# Shaping a nanobody against a helix-turn-helix regulator

A glutamate near the start of a helix is the most distinctive residue of this site, approached by side chains of opposite charge and by an aromatic ring. It belongs to the target, a helix-turn-helix transcriptional regulator from Pseudomonadota. The binder is a nanobody. All structures and outcomes here are predicted by a model, and none comes from an experiment.

Target sequence: MKAIQLKMARAAVGLGVRELAELAGVTANTITRIENGADAKQSTLDALQAVLERDVIFLSDGETTSGGPGVRLRDKFGQGTE

Starting nanobody: EVQLVESGGGLVEAGGSLRLSCVASGLTSGIKRMAWFRQVPGQEREFVSHITLLVSYTYYADSVKGRFTISRDNAKNAMYLQMNELKPDDTAVYYCAARTEGTDGEIKVEEVDFWGQGTQVTVSS

Backbone model:
């Protein structure tokens, strides 16, 4: 996971900053700084990814179409018949 | 539009248990979390608990922590509240609520996007 993907993934799963911090074992300030463009240790990004990848797939640059990195949801909430 | 329908309310003796259900229907794909609120006549609606619908995170008001358990069944578009060790102070109308955004902490009443009609829970001494 790249740092730019963090805010994309967090928004996609509907978690607040403090909620994600608690699940990943990091501080809320760490998440806020990364989302605002601060450098992050790879170990911090890996901890955040481990939580988010339960429901998010992280897409590399150009993986499915031309463009930068992105995210995709694994499954949809409320899938009843569709 | 989203519709929320609660069920499972009733009269129960103190120390007893009830299980509330809320089923969501309509345009539900944007819902990020669901919650329970409760209201005693003459008071504002009080946050009880919420659950996120993707990466699971549960949160409880201090007054119910350890006694109530929130859960969900995504296949049924349903959320549940298992209420154990009920006290007379738990008597209220319980409302299902849904929200399309994620924020930290208890959901405030003004942040709720969709409300259910409510179900009465009465706990007798």
């Amino acid at each position: 996971m790249k740092a730019i993907q963090l805010k994309m993934a967090r928004a996609a799963v509907g978690l607040g900053v403090r909620e994600l911090a608690e699940l990943a074992g990091v501080t809320a300030n760490t998440i806020t700084r990364i989302e605002n463009g601060a450098d992050a240790k790879q170990s911090t990004l890996d901890a955040l990814q481990a939580v988010l990848e339960r429901d998010v797939i992280f897409l590399s640059d150009g993986e499915t179409t031309s463009g930068g990195p992105g995210v995709r949801l694994r499954d949809k909430f409320g899938q009843g018949t569709e | 539009e989203v519709q929320l329908v609660e069920s499972g309310g009733g009269l129960v003796e103190a120390g007893g248990s009830l299980r509330l259900s809320c089923v969501a229907s309509g345009l539900t794909s944007g819902i990020k979390r669901m919650a329970w609120f409760r209201q005693v006549p003459g008071q504002e609606r009080e946050f009880v608990s919420h659950i996120t619908l993707l990466v699971s995170y549960t949160y409880y008001a201090d007054s119910v922590k350890g006694r109530f358990t929130i859960s969900r069944d995504n296949a049924k578009n349903a959320m549940y509240l298992q209420m154990n060790e009920l006290k007379p102070d738990d008597t209220a109308v319980y409302y299902c609520a849904a929200r399309t955004e994620g924020t930290d902490g208890e959901i405030k009443v003004e942040e709720v996007d969709f409300w259910g009609q409510g179900t009465q829970v009465t706990v007798s001494s």

Numbering runs sequentially along each chain and follows no antibody scheme. The glutamate is target Glu19. Around it lie binder Arg33, Tyr57 and Asp104, from the binding loops CDR1, CDR2 and CDR3 respectively. CDR2 also covers a nonpolar patch that includes target Val13, Leu15, Leu73 and Phe77. Each step mutates the parent sequence, meaning the best design so far, and is compared with it. Only improvements are carried forward.

## The CDR1 and CDR2 contacts

Step 1 changes binder Tyr57 to Gly. The tyrosine lies against target Glu19, Glu22 and Leu23 and hydrogen-bonds to Glu22. The variant is a poorer predicted binder. It cannot be placed reliably on the target, probably because glycine offers nothing to cover this helix face.

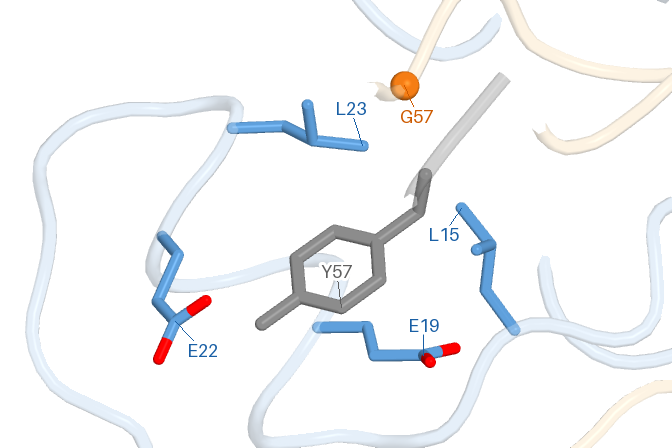
Tyr57 to Gly near target Leu15, Glu19, Glu22 and Leu23, with the old side chain gray, the new residue orange and the target blue. The close-ups each come from a single predicted structure, whose polar contacts are dashed; a bond that most other predictions lack is treated as absent in the text.

Step 2 combines Arg33 to His with Tyr57 to Thr. Binder Arg33 forms a salt bridge with target Glu19, which Tyr57 also touches, and a hydrogen bond to the Gly14 backbone. Predicted binding is greatly reduced, and no dependable pose emerges. Both shorter side chains may fall short of their partners, but their effects cannot be separated.

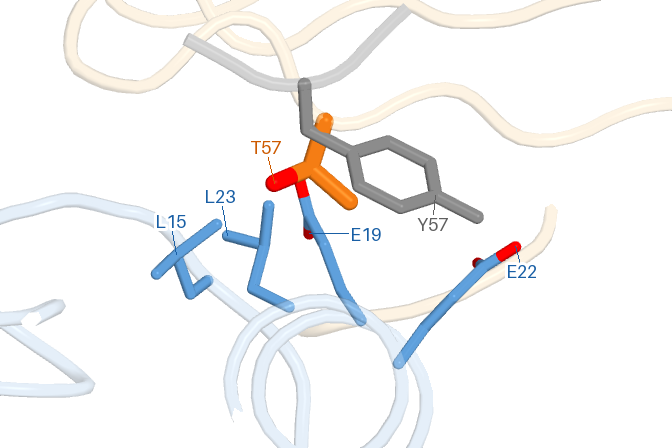
Tyr57 to Thr beside target Leu15, Glu19, Glu22 and Leu23.

In step 3, the mutations are Lys32 to Asn and Leu53 to Ile. The lysine hydrogen-bonds to the backbone of target Ala12 and rests on Gly14, while the leucine meets Phe77. The pair is expected to hurt. The model is unsure where this variant sits, so loss of the lysine's reach is only a possible cause.

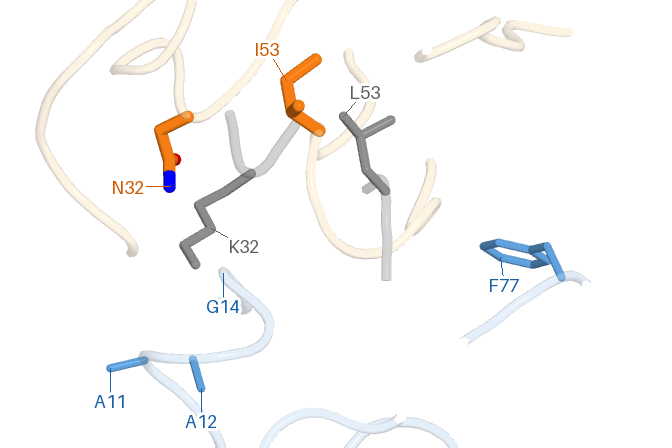
Lys32 to Asn and Leu53 to Ile with target Ala11, Ala12, Gly14 and Phe77.

## The helix tip and the nonpolar patch

Step 4 changes Thr103 to Ser and Asp104 to Glu. The threonine grazes target Gly16 and Glu19. The aspartate forms a salt bridge with target Arg18 and hydrogen-bonds to the backbone from Val17 to Glu19, capping the exposed amides where the helix begins. Predicted binding is essentially unchanged, and the parent sequence stays. Glu104 gives up the bond to Glu19 but moves away from its like charge and keeps the other bonds, so a longer acid apparently serves too.

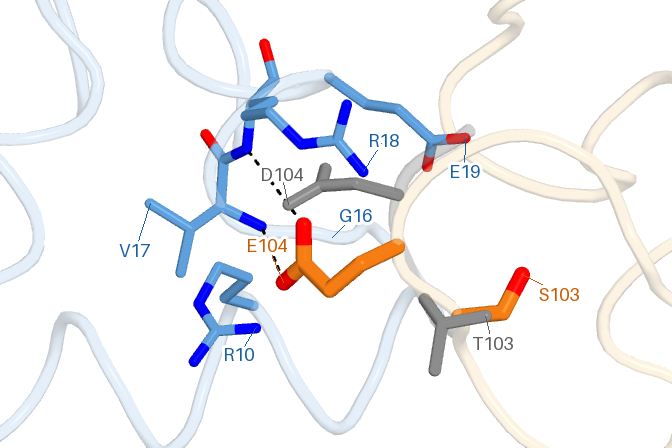
Asp104 to Glu and Thr103 to Ser near target Gly16, Val17, Arg18 and Glu19.

Step 5 introduces Leu53 to Arg and Leu54 to Tyr. Binder Leu53 touches target Phe77, and Leu54 touches target Val13, Asp55 and Leu73. The result is a better predicted binder and becomes the parent sequence. Arg53 still meets Phe77, and Tyr54 adds that ring to the leucine's contacts, although binder Asn77 loses a hydrogen bond to target Gly78. Broader aromatic packing may explain the gain, but neither mutation is tested alone.

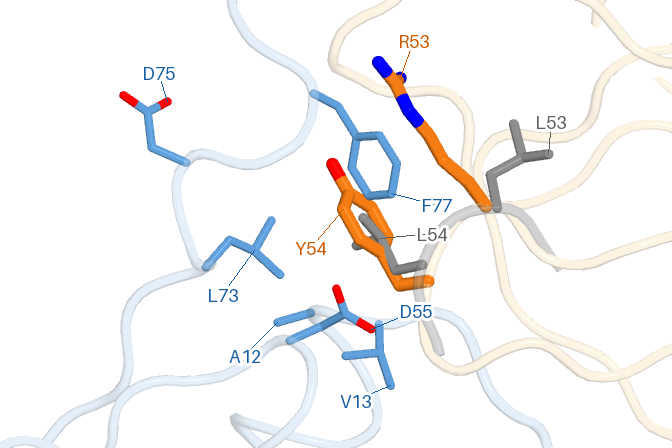
Leu54 to Tyr and Leu53 to Arg among target Val13, Asp55, Leu73 and Phe77.

Step 6 pairs Thr103 to Ala with Gly105 to Leu. Both old residues skim target Glu19, and the threonine also brushes Gly14 and Gly16. Predicted binding is improved, and both mutations are kept. Ala103 makes a main-chain hydrogen bond with target Gly16, while Leu105 lies against Arg18 and bonds to Glu19 through its own backbone. Binder Asp104 trades a bond to target Val17 for another to Arg18. The loop seems to fit the helix tip more closely.

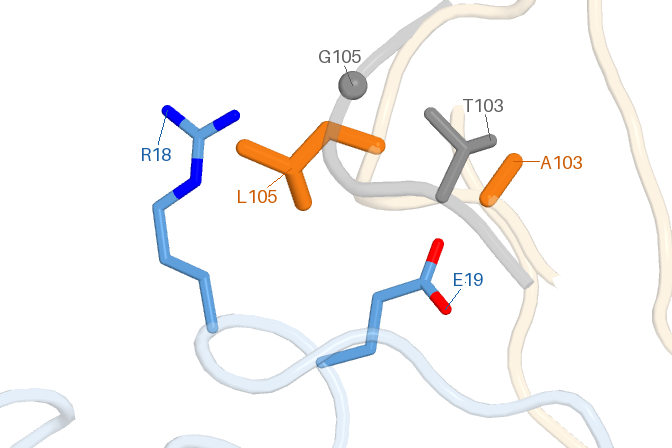
Thr103 to Ala and Gly105 to Leu with target Arg18 and Glu19.

Step 7 changes Thr52 to Val and Val55 to Thr. Thr52 lightly touches target Leu15. Val55 sits against target Val13, Leu15, Arg54 and Asp55, with its backbone bonded to Asp55. The variant scores far below the parent sequence. Val52 remains peripheral, Thr55 retains only Val13 and Leu15, and binder Tyr54 loses Asp55. A hydroxyl at position 55 may suit the nonpolar surroundings poorly.

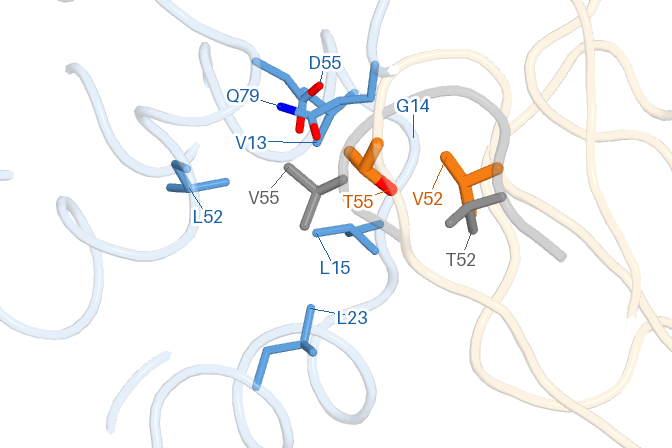
Val55 to Thr and Thr52 to Val near target Val13, Leu15 and Asp55.

In step 8, the mutations are Ser29 to Asn and Leu105 to Pro. The serine grazes target Phe77, and the leucine engages Arg18 and Glu19. Together they are predicted to be very harmful. Asn29 finds no stable partner, Pro105 hardly reaches the target, and binder Asp104 loses its hydrogen bonds to Arg18. Proline has no amide hydrogen to offer Glu19 and probably distorts the loop.

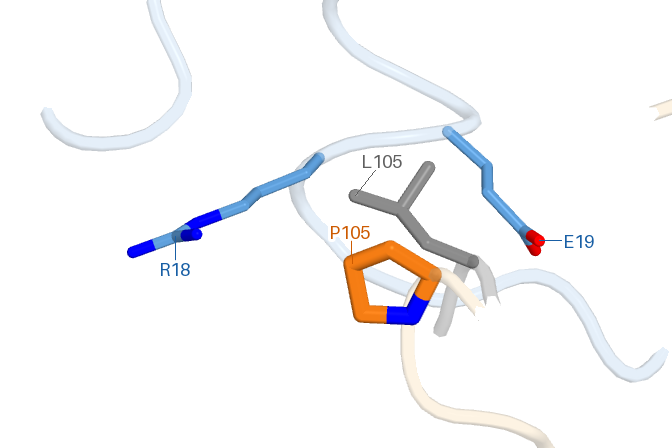
Leu105 to Pro beside target Arg18 and Glu19.

Step 9 changes Asp104 to Pro and Leu105 to Trp, replacing residues that together hold target Gly16, Arg18 and Glu19. Predicted binding is sharply reduced. No trustworthy pose is found. Loss of the helix cap is a likely cause, though the bulky tryptophan may contribute.

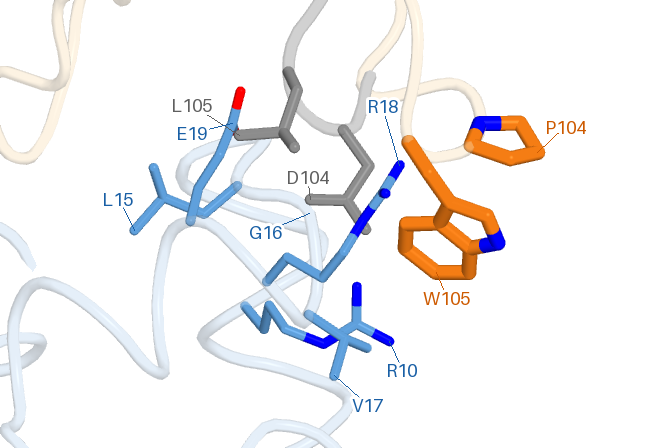
Asp104 to Pro and Leu105 to Trp, overlaid on the parent's pose, near target Gly16, Val17, Arg18 and Glu19.

Step 10 combines Val55 to His, on target Val13 and Leu15, with Asp104 to Lys, at the salt bridge to target Arg18. This is a much poorer predicted binder, and its placement is uncertain. Histidine may crowd the patch, while lysine would bring positive charge to an arginine and a helix end that both favor an anion.

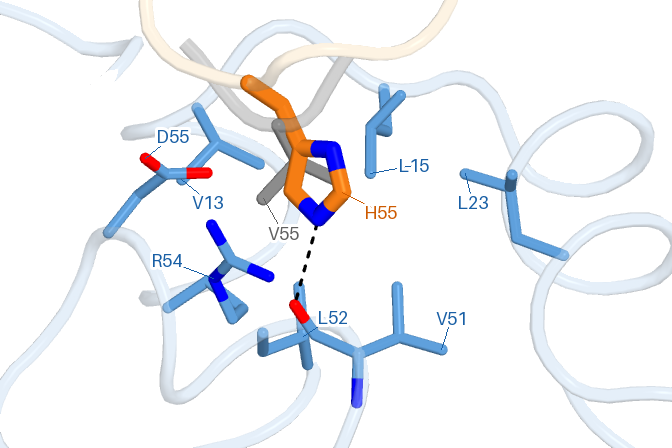
Val55 to His among target Val13, Leu15, Val51, Arg54 and Asp55.

Step 11 makes the single mutation Tyr57 to Ile, at the ring covering target Glu19, Glu22 and Leu23. It is expected to hurt badly, and the model settles on no clear pose. Taken with the glycine and threonine variants, this suggests that the site needs tyrosine's long, flat shape or its hydroxyl, beyond simple hydrophobicity.

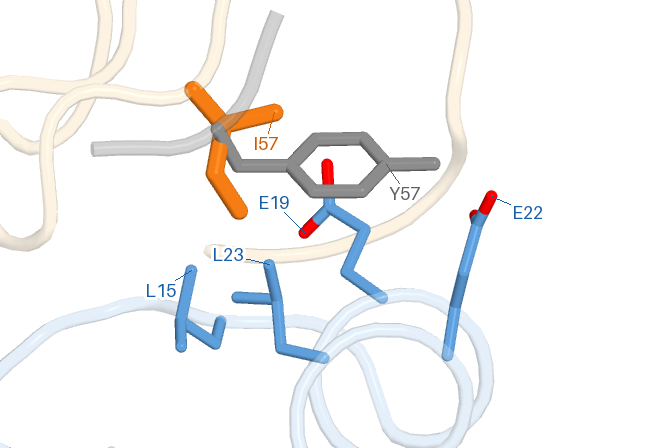
Tyr57 to Ile with target Leu15, Glu19, Glu22 and Leu23.

Step 12 changes Tyr54 to Asp and Asp104 to Asn. The tyrosine spans target Val13, Asp55, Leu73 and Phe77, and the aspartate caps the helix at Arg18. The variant scores far below its parent and has no reliable pose. Plausibly, Asp54 is repelled by target Asp55, while neutral Asn104 forfeits the salt bridge.

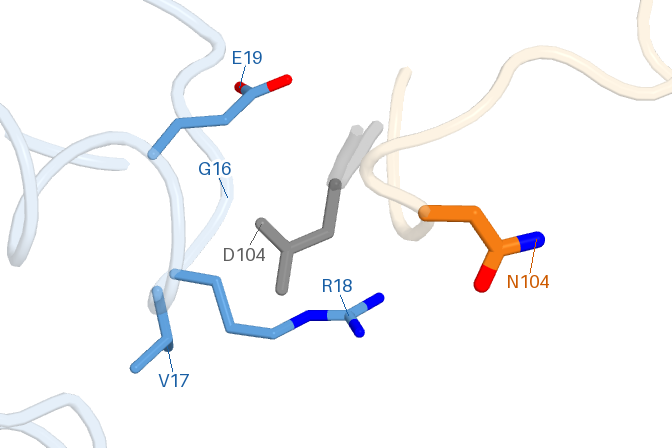
Asp104 to Asn, overlaid on the parent's pose, near target Gly16, Val17, Arg18 and Glu19.

## The rim and the target's tail

Step 13 changes Thr28 to Tyr, at a position that just reaches target Phe77. The mutation is predicted to be harmless but brings no clear gain and is not kept. Tyr28 also only brushes Phe77, although binder Asn74 picks up target Gly78. The position seems too peripheral for a larger ring to matter.

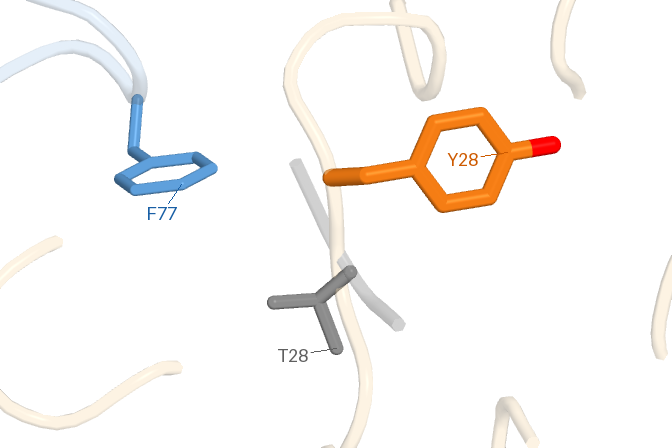
Thr28 to Tyr beside target Phe77.

Step 14 introduces Ser56 to Leu and Val109 to Thr. The serine skims target Leu23, and the valine has no lasting contact. The pair is predicted to be helpful and enters the parent sequence. Leu56 meets the target's terminal Glu82, as does binder framework residue Arg72, which adds a main-chain hydrogen bond. Binder Val55 gains target Val51. Thr109 stays out of contact, making position 56 the likelier, though unproven, source of the gain.

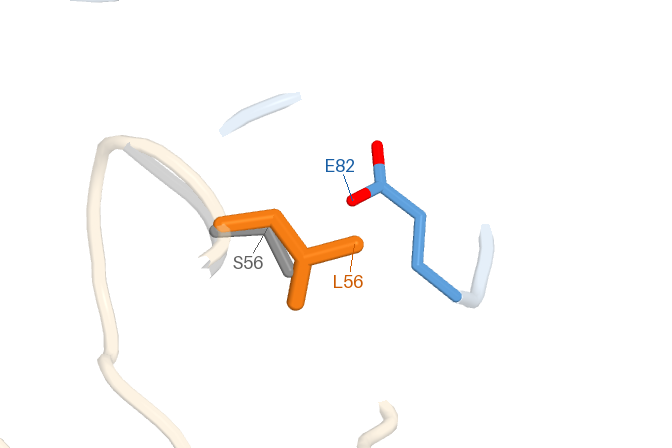
Ser56 to Leu with target Glu82.

In step 15, the mutations are Arg53 to Phe and Leu56 to His. In this parent, the arginine only grazes target Phe77 and the leucine rests on Glu82. Predicted binding is reduced. The Phe53 backbone bonds to target Lys76, but His56 leaves Glu82 and merely brushes Leu23. A polar ring may fit here less well than leucine, or the arginine's charge may be missed.

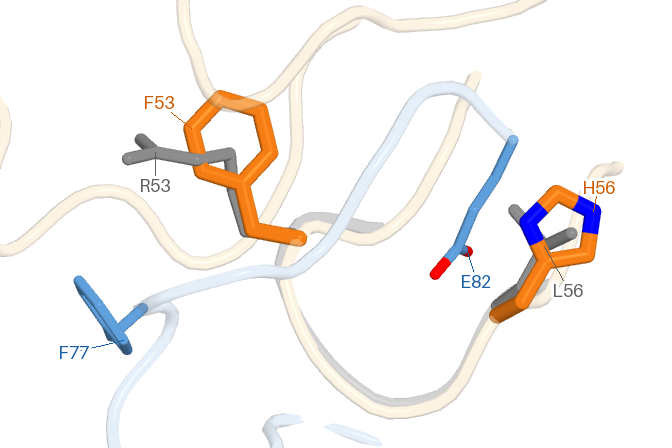
Leu56 to His and Arg53 to Phe near target Phe77 and Glu82.

Step 16 changes Ile51 to Leu and Leu56 to Tyr. Both old residues touch target Glu82, the isoleucine only faintly. The variant is a poorer predicted binder. Neither new residue holds Glu82, binder Arg72 loses its bond there, and Val55 loses target Val51. As with histidine, a ring at position 56 may disturb the arrangement near the tail, though neither ring is tested alone.

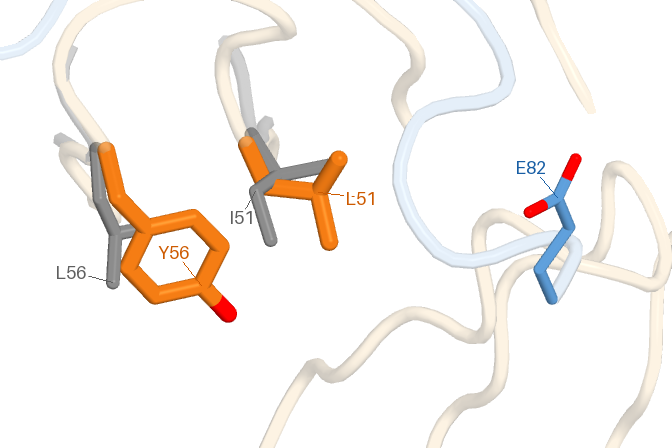
Leu56 to Tyr and Ile51 to Leu with target Glu82.

## Around target Glu19 and Gly16

Step 17 changes binder His50 to Phe. The histidine hydrogen-bonds to target Glu19. The variant scores above the parent sequence and replaces it. Phe50 only grazes Glu19, and binder Leu56 no longer rests on target Glu82, so that contact appears dispensable. The contacts do not explain this gain.

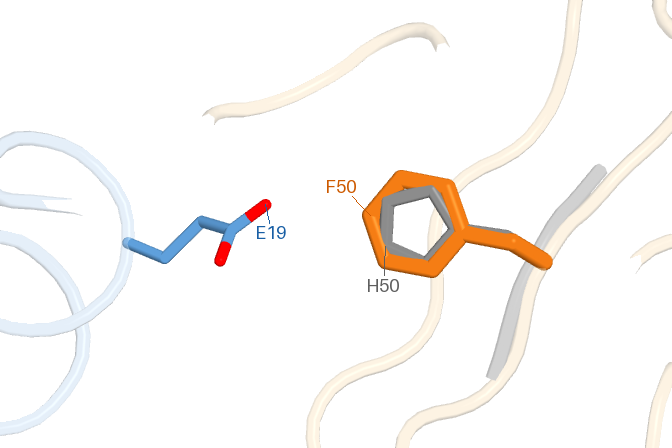
His50 to Phe beside target Glu19.

Step 18 makes Asp104 to Pro on its own, replacing the residue that lies on target Gly16 and bonds to Arg18 and Glu19. Predicted binding is greatly reduced. Pro104 makes no persistent contact, and its neighbors Ala103 and Leu105 lose their backbone hydrogen bonds to the target. The aspartate appears to organize this whole stretch, although proline's rigidity may add to the damage.

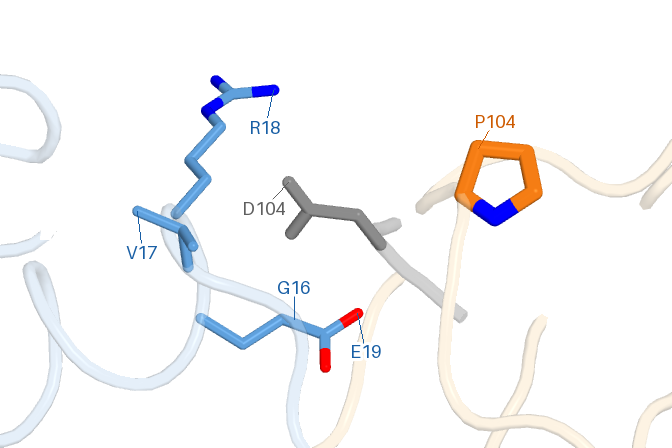
Asp104 to Pro near target Gly16, Val17, Arg18 and Glu19.

Step 19 pairs Ile51 to Leu with Ala103 to Pro. The isoleucine brushes target Glu82, and the alanine shares a main-chain hydrogen bond with Gly16. The combination is expected to hurt severely. Leu51 is out of contact, Pro103 loses the Gly16 bond, and binder Asp104 loses its hydrogen bonds to target Arg18. Proline again seems incompatible with the shape this loop needs.

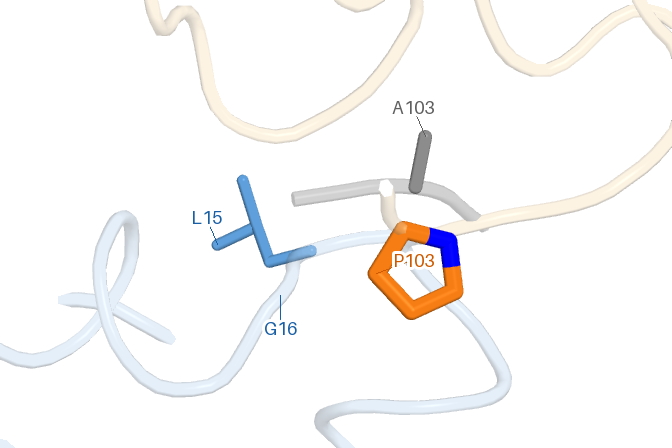
Ala103 to Pro with target Leu15 and Gly16.

## The whole interface

The best design is the one from step 17, a far better predicted binder than the start. It carries His50 to Phe, Leu53 to Arg, Leu54 to Tyr, Ser56 to Leu, Thr103 to Ala, Gly105 to Leu and Val109 to Thr.

Final nanobody: EVQLVESGGGLVEAGGSLRLSCVASGLTSGIKRMAWFRQVPGQEREFVSFITRYVLYTYYADSVKGRFTISRDNAKNAMYLQMNELKPDDTAVYYCAARTEGADLEIKTEEVDFWGQGTQVTVSS

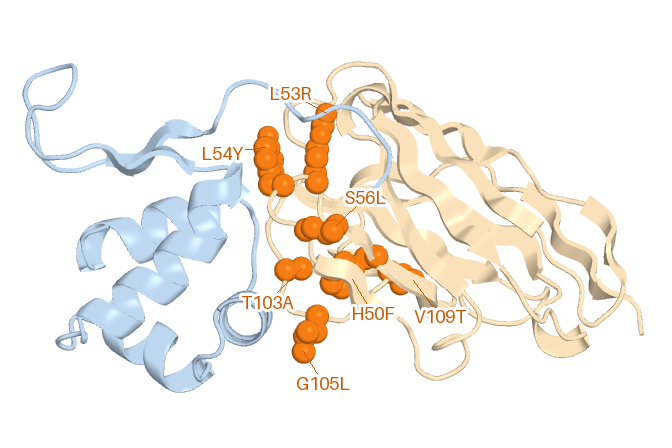
The final complex, with the target pale blue, the binder pale orange and side chains that differ from the start as orange spheres.

The predictions favor an acid at binder position 104 to cap the target helix and pair with Arg18, flanked by Ala103 and Leu105 with their backbones free to hydrogen-bond. In CDR2 they favor tyrosine at 57 against target Glu22, and a compact nonpolar residue at 55 beside an aromatic one at 54 on the nonpolar patch. Phenylalanine is preferred to histidine at 50. Arg53 and Leu56 are supported only by paired mutations, as are the choices at 54 and 55 and the long, basic Lys32 and Arg33 that reach the target backbone.

The predictions argue against proline anywhere from 103 to 105 and against smaller side chains at 57. With less certainty about individual causes, they also disfavor a neutral or positive residue at 104, an acid at 54, a polar residue at 55 and a ring at 56.